The target was a DUF1993 domain-containing protein from Pseudomonadota.

Target sequence: MSLSMHSISIPVFTRQLNNLSTILGIAAANAETRKIEQGVFLNARLAPDMFPLSRQVQIACDTAKSGAALLAGVEAPSHADDETSIAELQARIAKVLEFVGSISAAQLDGSEDRTVTLKRRDKETHFQGQAFLLDHVLPNFYFHLTTTYAILRHNGVDIGKRDFLGTR

Starting nanobody (VHH), numbered sequentially along the chain: QLQLVESGGGLVQPGGSLRLSCEASGFTFSDNHMYWYRQAPGKQRELVAFIYSRGTTYYADSVKGRFTISRDNAKNTVYLQMNSLRPEDTAIYYCAKVFTTGDSGGFYWGKGTPVTVSS

The predicted pose of the binder on its target:
């Protein structure tokens, strides 16, 4: 096994998004058992100025999706931020899993030296591709995954680090 | 040696029913979420339903109330019961699961089973 832009991105997104889907499933079962409306979990947040659970999941998904697309030089599918249930968030995860899995090693070959442009609110930020992945995409991805975990754990969902890391 | 083998597709009249099966091997079935996708001619593949490893389900709006996903962990099989079929349900139906290796990610896809709804 050798390191490539593909091997340090696509399998990483795939594994972690699958783990996230499992964690969300545990959360859905928890809500059902405790007779908690899922909207309460979806709108839960760690602090008043932090994003709620639904946005944390949406951003984690968008980070993997757009990160992969920009590195591969392809257009990402659009996903509306309108989920009202945990199952709908899991459906978003499935769409991103399908998309990132469609990206070949050949499409990412050479992206380490490519200039990648990130546009946000009419602002452009330019990266070299390796720095984009390692310094922006992956840290951002893990931030929102961990925040999702923390919101759920804080609200009494019975999950631990093993669930976050997945099967070894 | 991972395999997903779909069966149960065919030609059926509008209003009819079909039961699709996907027999799995080469992984711990009970630990895995299982997905049904479909692809109509000239269209993008779309998520139809999934079943969480512990039995919780999701359905696309277009199939809610008509399709039922289920799993039998003893038989390593996921099912899609399709009732009240419509011509717009015509597609190749694919079973899927998440798959990674050191150099691969995304879904592993079955070969698909065709469903045609036509009078």
């Amino acid at each position: 096994m050798s390191l490539s832009m593909h091997s340090i991105s696509i399998p990483v997104f795939t594994r972690q998004l699958n783990n996230l889907s499992t964690i969300l499933g545990i959360a859905a079962a928890n809500a059902e058992t405790r007779k908690i409306e899922q909207g309460v979990f979806l709108n839960a947040r760690l602090a008043p100025d932090m994003f709620p659970l639904s946005r944390q999941v949406q951003i984690a998904c968008d980070t993997a999706k757009s990160g992969a697309a920009l590195l591969a030089g392809v257009e990402a599918p659009s996903h509306a931020d309108d989920e009202t249930s945990i199952a709908e968030l899991q459906a978003r995860i499935a769409k991103v899993l399908e998309f990132v899995g469609s990206i070949s090693a050949a499409q990412l070959d050479g992206s380490e030296d490519r200039t990648v442009t990130l546009k946000r609110r009419d602002k452009e930020t330019h990266f070299q591709g390796q720095a984009f992945l390692l310094d922006h995409v992956l840290p951002n991805f893990y931030f929102h995954l961990t925040t999702t975990y923390a919101i759920l754990r804080h609200n009494g969902v019975d999950i631990g680090k093993r669930d976050f890391l997945g099967t070894r | 040696q991972l395999q997903l083998v779909e069966s149960g597709g065919g030609l059926v009249q509008p209003g009819g029913s079909l039961r699709l099966s996907c027999e799995a091997s080469g992984f711990t079935f009970s630990d895995n979420h299982m997905y049904w996708y479909r692809q109509a001619p000239g269209k993008q593949r779309e998520l139809v339903a999934f079943i969480y490893s512990r039995g919780t389900t999701y359905y696309a709006d277009s199939v809610k109330g008509r399709f039922t996903i289920s799993r039998d962990n003893a038989k390593n099989t996921v099912y899609l019961q399709m009732n009240s079929l419509r011509p717009e349900d015509t597609a190749i139906y694919y079973c899927a699961k998440v798959f990674t290796t050191g150099d691969s990610g995304g879904f592993y896809w079955g070969k698909g089973t065709p469903v045609t709804v036509s009078s």

All structures and outcomes here were computed rather than measured, with each effect judged by comparing predicted interfaces.

The first design changed V to L at position 98 in the binder's CDR3, which was predicted to destabilize the complex severely. V98 had rested against target N18, but with leucine no reliable binding pose emerged. Both residues are hydrophobic, so leucine's extra length or different branching was the likely problem.

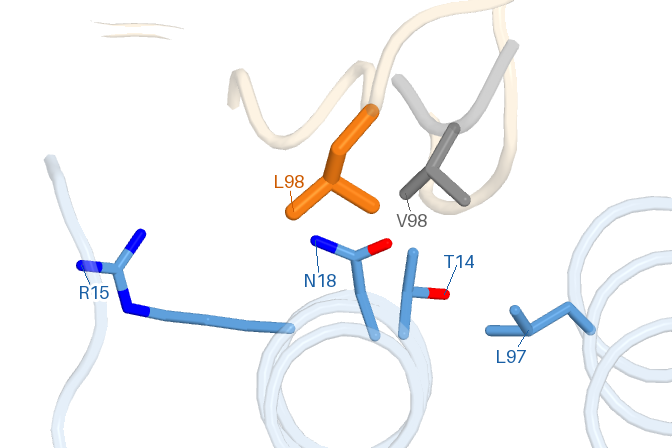
V to L at position 98 is shown near target T14, R15, N18 and L97, with the old side chain gray, the new one orange and target residues blue. The close-ups each come from a single predicted structure, whose polar contacts are dashed; only those that persist from model to model count as bonds in the text.

Returning to the starting sequence, the next design combined Y to F at position 58, G to M at position 102 and F to T at position 107. Predicted binding diminished sharply. Binder Y58 had covered target A87, E88 and A91, binder F107 had lain across target A94, L97 and E98, and binder G102 had only grazed the surface. The variant could not be placed reliably. Trading a broad ring for threonine was a plausible cause, though it was not tested alone.

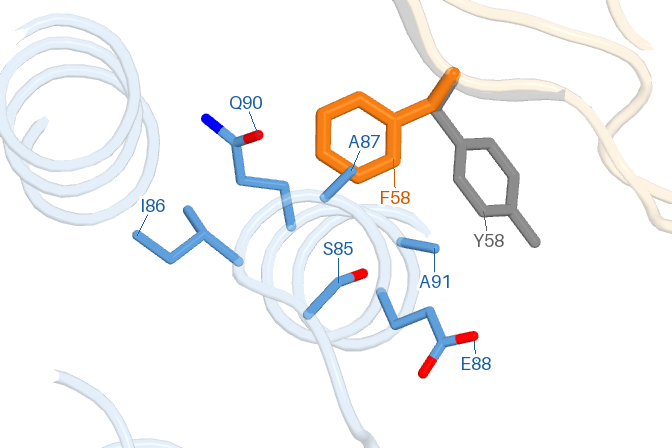
Y to F at position 58 is overlaid on the earlier pose, near target A87, E88, Q90 and A91.

Together, F to H at position 50, R to K at position 54 and G to R at position 106 were predicted to destabilize the complex greatly. The binder's F50 had sat against target Q90 and A91, its R54 had brushed target I26, and its G106 backbone had hydrogen-bonded to target T14. No dependable pose remained. A more polar ring may have packed poorly, or arginine may have crowded the backbone's close approach.

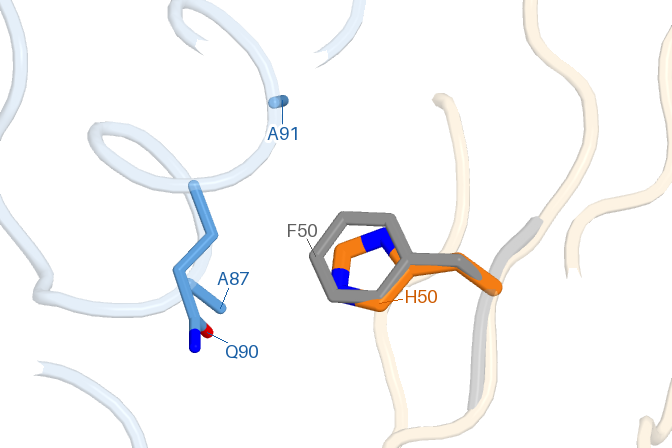
F to H at position 50 is overlaid on the earlier pose beside target A87, Q90 and A91.

A lone substitution in CDR1, Y to M at position 35, was predicted to diminish binding heavily. Y35 had packed against target A94, and the methionine variant had no convincing placement. Alanine leaves a shallow patch on a helix, which a rigid ring probably covered better than a flexible chain.

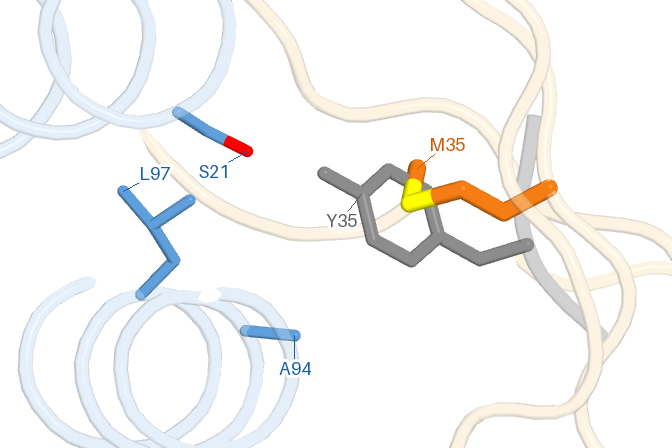
Y to M at position 35 is shown with target S21, A94 and L97.

Changing F to E at position 50 in CDR2 strongly destabilized the modelled complex. The ring's contacts with target Q90 and A91 gave way to an uncertain pose. The site seemed to prefer a large nonpolar face, and partly burying a carboxylate without a compensating partner is generally costly.

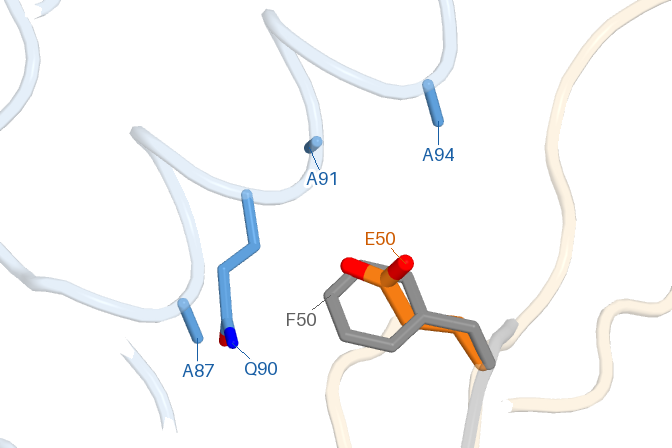
F to E at position 50 is overlaid on the earlier pose, facing target A87, Q90, A91 and A94.

Changing T to V at position 100 in CDR3 was predicted to boost binding. Threonine had packed against target T14, whereas valine also engaged target P11 and R15. The two are nearly the same shape, so replacing a hydroxyl with a methyl probably suited the proline ring and the aliphatic part of the arginine. This became the working design.

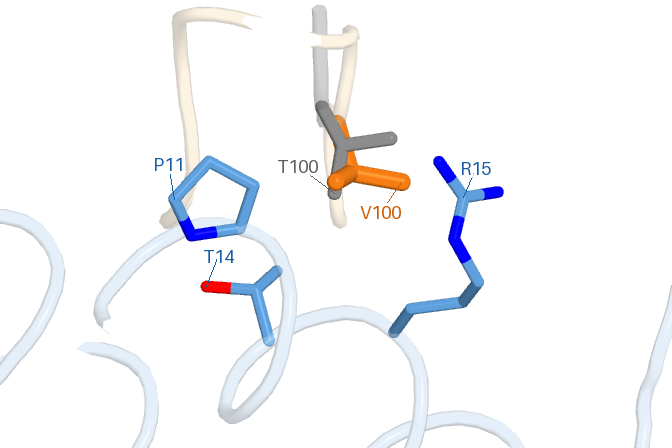
T to V at position 100 is shown against target P11, T14 and R15.

On that background came H to S at position 33, R to L at position 54 and Y to L at position 58, which were predicted to destabilize the complex severely. Binder H33 had hydrogen-bonded to target T22, binder R54 had leaned on target I26, and binder Y58 had covered the patch around target A87. The pose became unreliable, perhaps because the smaller side chains left these surfaces uncovered.

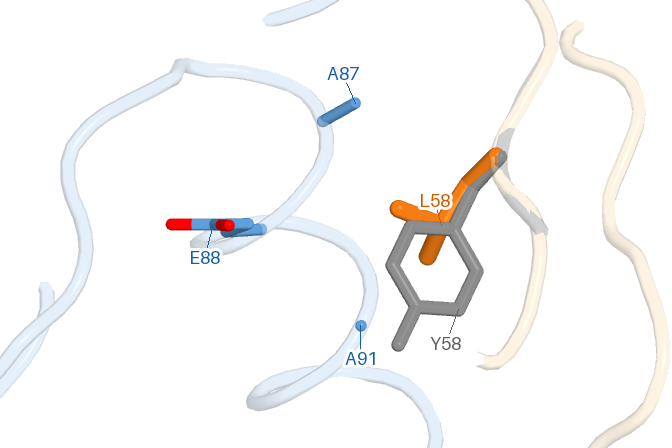
Y to L at position 58 is overlaid on the earlier pose near target A87, E88 and A91.

Another design joined H to S at position 33 with F to S at position 99 and G to T at position 106, and expected binding diminished greatly. Binder F99 had only skimmed target T14, but the binder's H33 and G106 had supplied hydrogen bonds to target T22 and T14, respectively. Disturbing those bonds may have mattered most, although there was no trustworthy pose to confirm it.

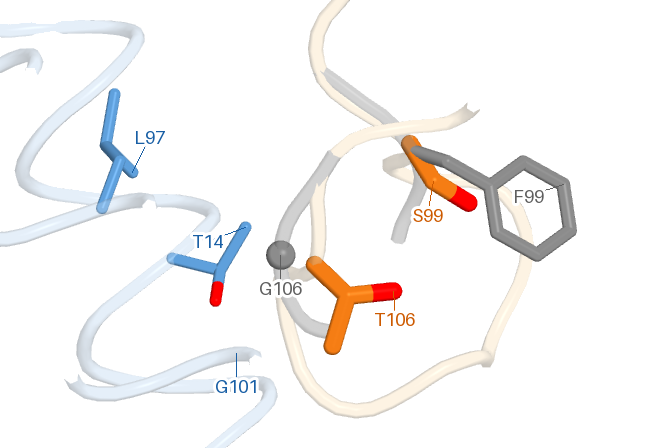
G to T at position 106 and F to S at position 99 are overlaid on the earlier pose with target T14, L97 and G101.

Next, D to R at position 31, T to I at position 57 and G to P at position 102 were together predicted to stabilize the complex. The binder's R31 gained a light touch on target R168, its I57 and P102 remained marginal contacts, and its unchanged T56 now packed against target Q90. Proline may have stiffened CDR3, but these modest changes did not clearly explain the gain. All three substitutions entered the working design.

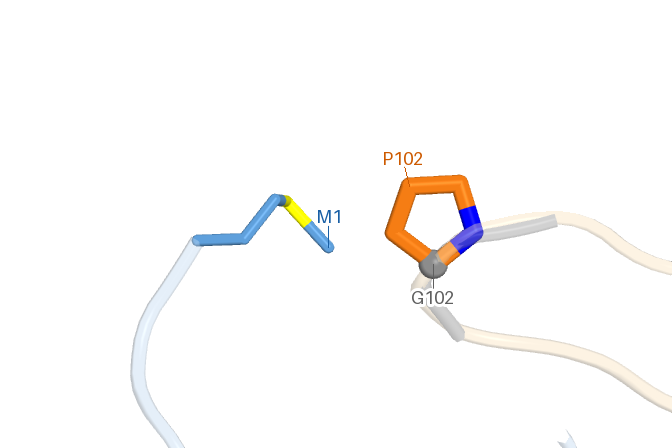
G to P at position 102 is shown near target M1.

The combination of R to K at position 31, Y to H at position 58 and F to L at position 107 was predicted to diminish binding sharply. None of the new residues held a steady contact. Binder Y52 also lost its hydrogen bond to target S21, and binder T56 left target Q90. Such widespread losses suggested that the original rings at 58 and 107 helped seat the whole nanobody.

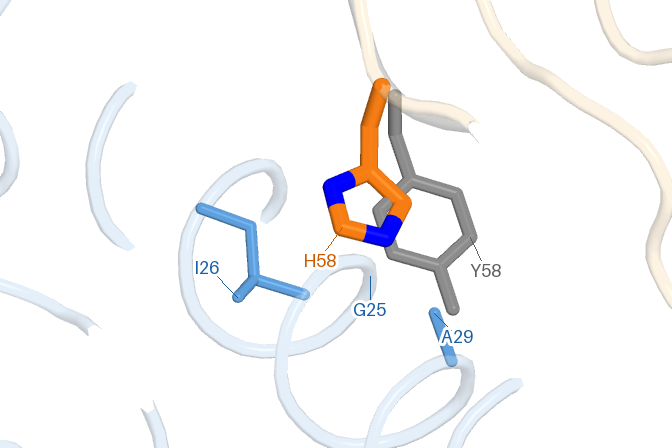
Y to H at position 58 is shown near target G25, I26 and A29, with the old binder overlaid on the new pose.

With H to N at position 33, D to Y at position 103 and S to G at position 104, the complex was predicted to be far less stable. The nanobody shifted, losing the bond from its H33 to target T22, the contact of its D103 with target M1, and the packing of its T56. None of the replacements found a steady partner, and no single one could be blamed.

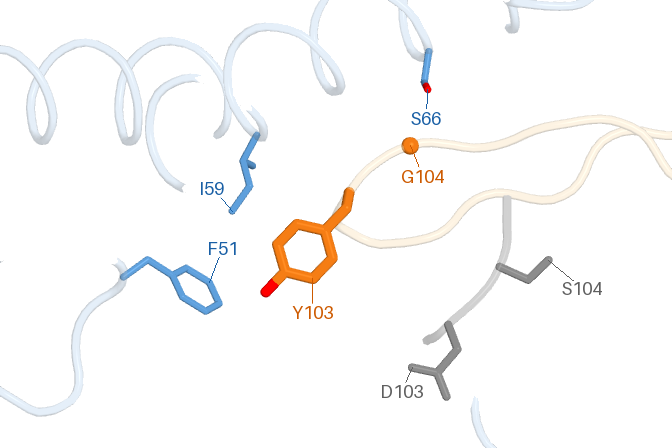
D to Y at position 103 and S to G at position 104 are shown near target F51, I59 and S66, with the old binder overlaid on the new pose.

In CDR2, Y to E at position 52, S to V at position 53 and R to Y at position 54 were predicted to boost binding. Binder E52 gave up tyrosine's hydrogen bond to target S21, and position 53 still made no steady contact. However, binder Y54 lay across target T22, G25 and I26, where arginine had only grazed I26, and binder R31 gained a hydrogen bond to the backbone of target R168. Glycine leaves an open spot on a helix, and covering it with a ring plausibly outweighed the loss. The working design took on all three.

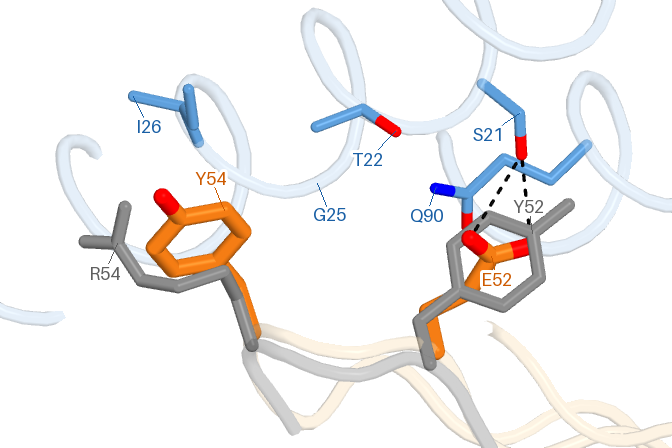
Y to E at position 52 and R to Y at position 54 are shown with target S21, T22, G25, I26 and Q90.

Substituting E to Q at position 52, F to Q at position 99 and V to T at position 100 left predicted binding about the same. Binder Q52 hydrogen-bonded to target S21 and met target Q90, binder V98 reached target L97, and position 99 stayed peripheral. Meanwhile, position 100 loosened its packing and binder R31 lost its hydrogen bond. Gains and losses apparently cancelled, and the working design was kept.

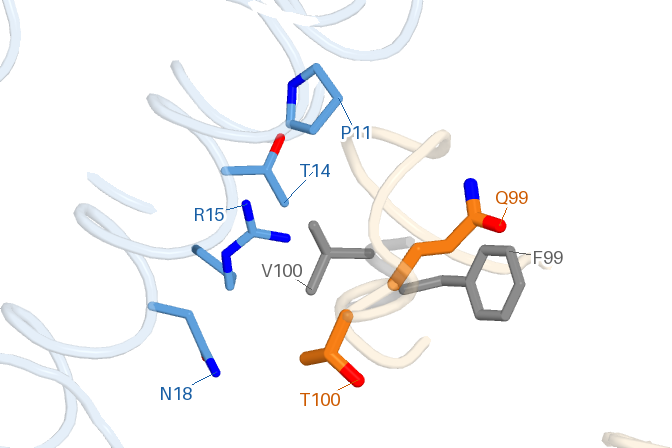
V to T at position 100 and F to Q at position 99 are shown near target P11, T14, R15 and N18.

A design carrying Y to W at position 35, F to L at position 50 and G to E at position 105 was predicted to destabilize the complex greatly. It altered the rings facing target Q90, A91 and A94, and put a charge where glycine had skimmed target I10, P11, T14 and G101. No reliable pose resulted, possibly because of mismatched shapes or crowding.

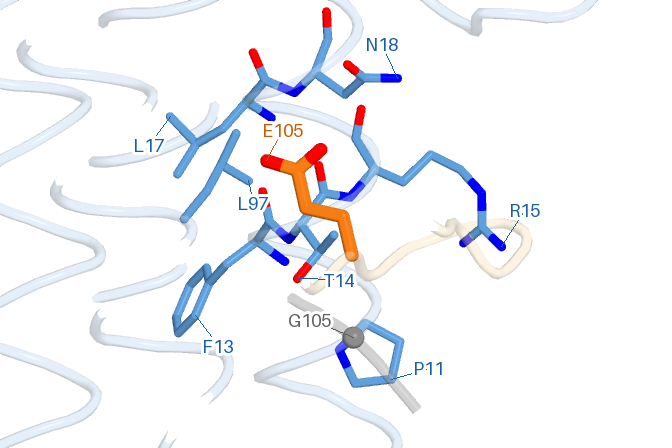
G to E at position 105 is overlaid on the earlier pose near target P11, T14, N18 and L97.

By itself, H to N at position 33 left the modelled stability essentially unchanged and was not adopted. Asparagine lost the hydrogen bond to target T22 and only brushed target N18 and S21. That bond therefore looked dispensable, at least with binder Y54 present, so the earlier setback involving this substitution may have reflected its companions or its background.

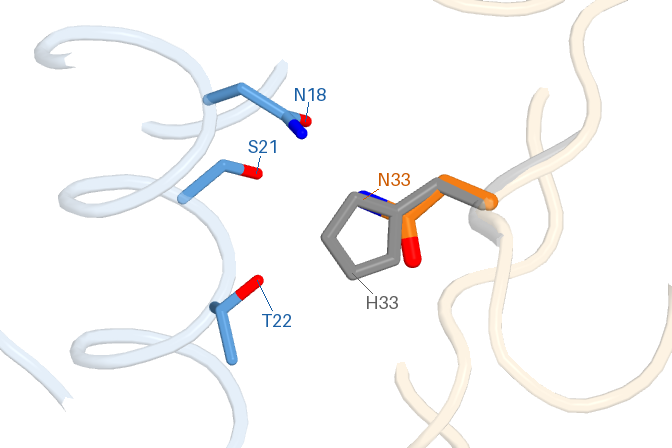
H to N at position 33 is shown beside target N18, S21 and T22.

Within CDR3, T to A at position 101, D to Y at position 103 and F to Y at position 107 made little difference to predicted binding. Binder A101 stayed peripheral, and binder Y103 reached target S7 as well as M1. Binder Y107 preserved the packing against target A94, L97 and E98 and added a hydrogen bond to the A94 backbone. Keeping the ring seemed sufficient, but the added contacts brought no net benefit, so the working design stood.

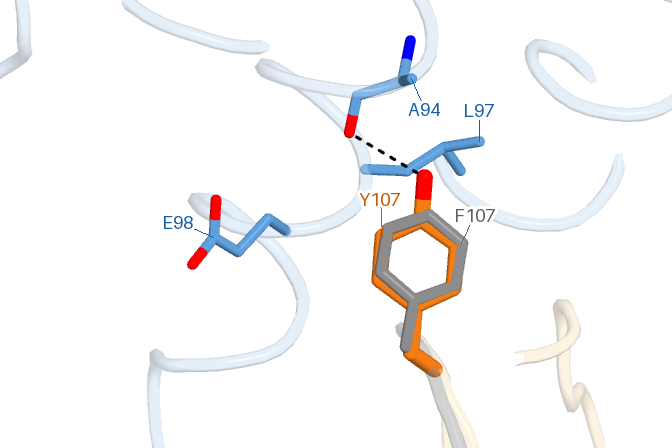
F to Y at position 107 is shown against target A94, L97 and E98.

Combining T to F at position 56, Y to K at position 58 and G to T at position 105 was predicted to diminish binding severely. The binder's T56 and Y58 had together covered target A87, E88, Q90 and A91, and the variant had no dependable placement. Added bulk at 56 or 105, or loss of the ring at 58, could each have been responsible.

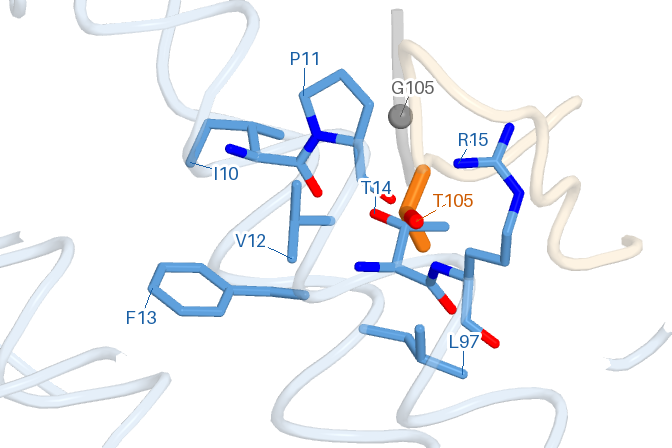
G to T at position 105 is overlaid on the earlier pose near target I10, P11, T14 and L97.

The single substitution Y to N at position 54 was predicted to destabilize the complex strongly. Without the ring over target T22, G25 and I26, the pose became uncertain. Asparagine was probably too small and polar to cover that patch, which supported a major role for tyrosine in the earlier CDR2 gain.

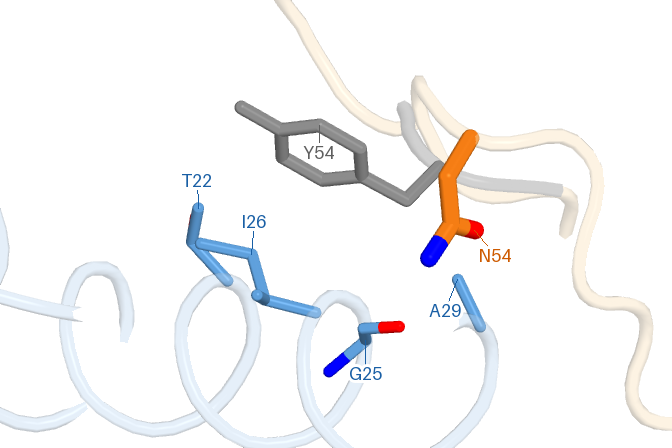
Y to N at position 54 is overlaid on the earlier pose near target T22, G25, I26 and A29.

The best design overall carried the new residues R31, E52, V53, Y54, I57, V100 and P102. It had a confidently modelled interface and was predicted to bind far better than the starting nanobody.

Final sequence: QLQLVESGGGLVQPGGSLRLSCEASGFTFSRNHMYWYRQAPGKQRELVAFIEVYGTIYYADSVKGRFTISRDNAKNTVYLQMNSLRPEDTAIYYCAKVFVTPDSGGFYWGKGTPVTVSS

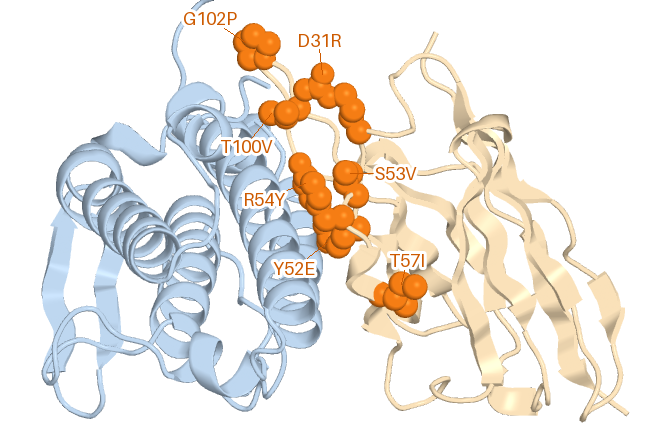
The whole final complex is shown with the target pale blue, the binder pale orange and the side chains that differ from the start as orange spheres.

For this target, the predictions favored aromatic side chains over small helical residues: binder Y35, F50, Y58 and F107 along the target's A87 to E98 stretch, and binder Y54 over target G25 and its neighbors. The binder's framework residues Y37, L47 and W109 also contacted the A87 to E98 stretch but were never varied. In CDR3, the predictions preferred compact valines at 98 and 100, facing target N18 and the P11, T14 and R15 patch. There was some tolerance for asparagine at binder position 33 and, within combinations, for glutamine at 52 and tyrosine at 103 and 107.

The clearest things to avoid in the binder were leucine at 98, methionine at 35, glutamate at 50 and asparagine at 54. Less directly, since the evidence came from combined substitutions, the predictions favored leaving Y58 alone, keeping a ring at 107 and adding no side chain at G105 or G106, where the binder's backbone ran close to target T14.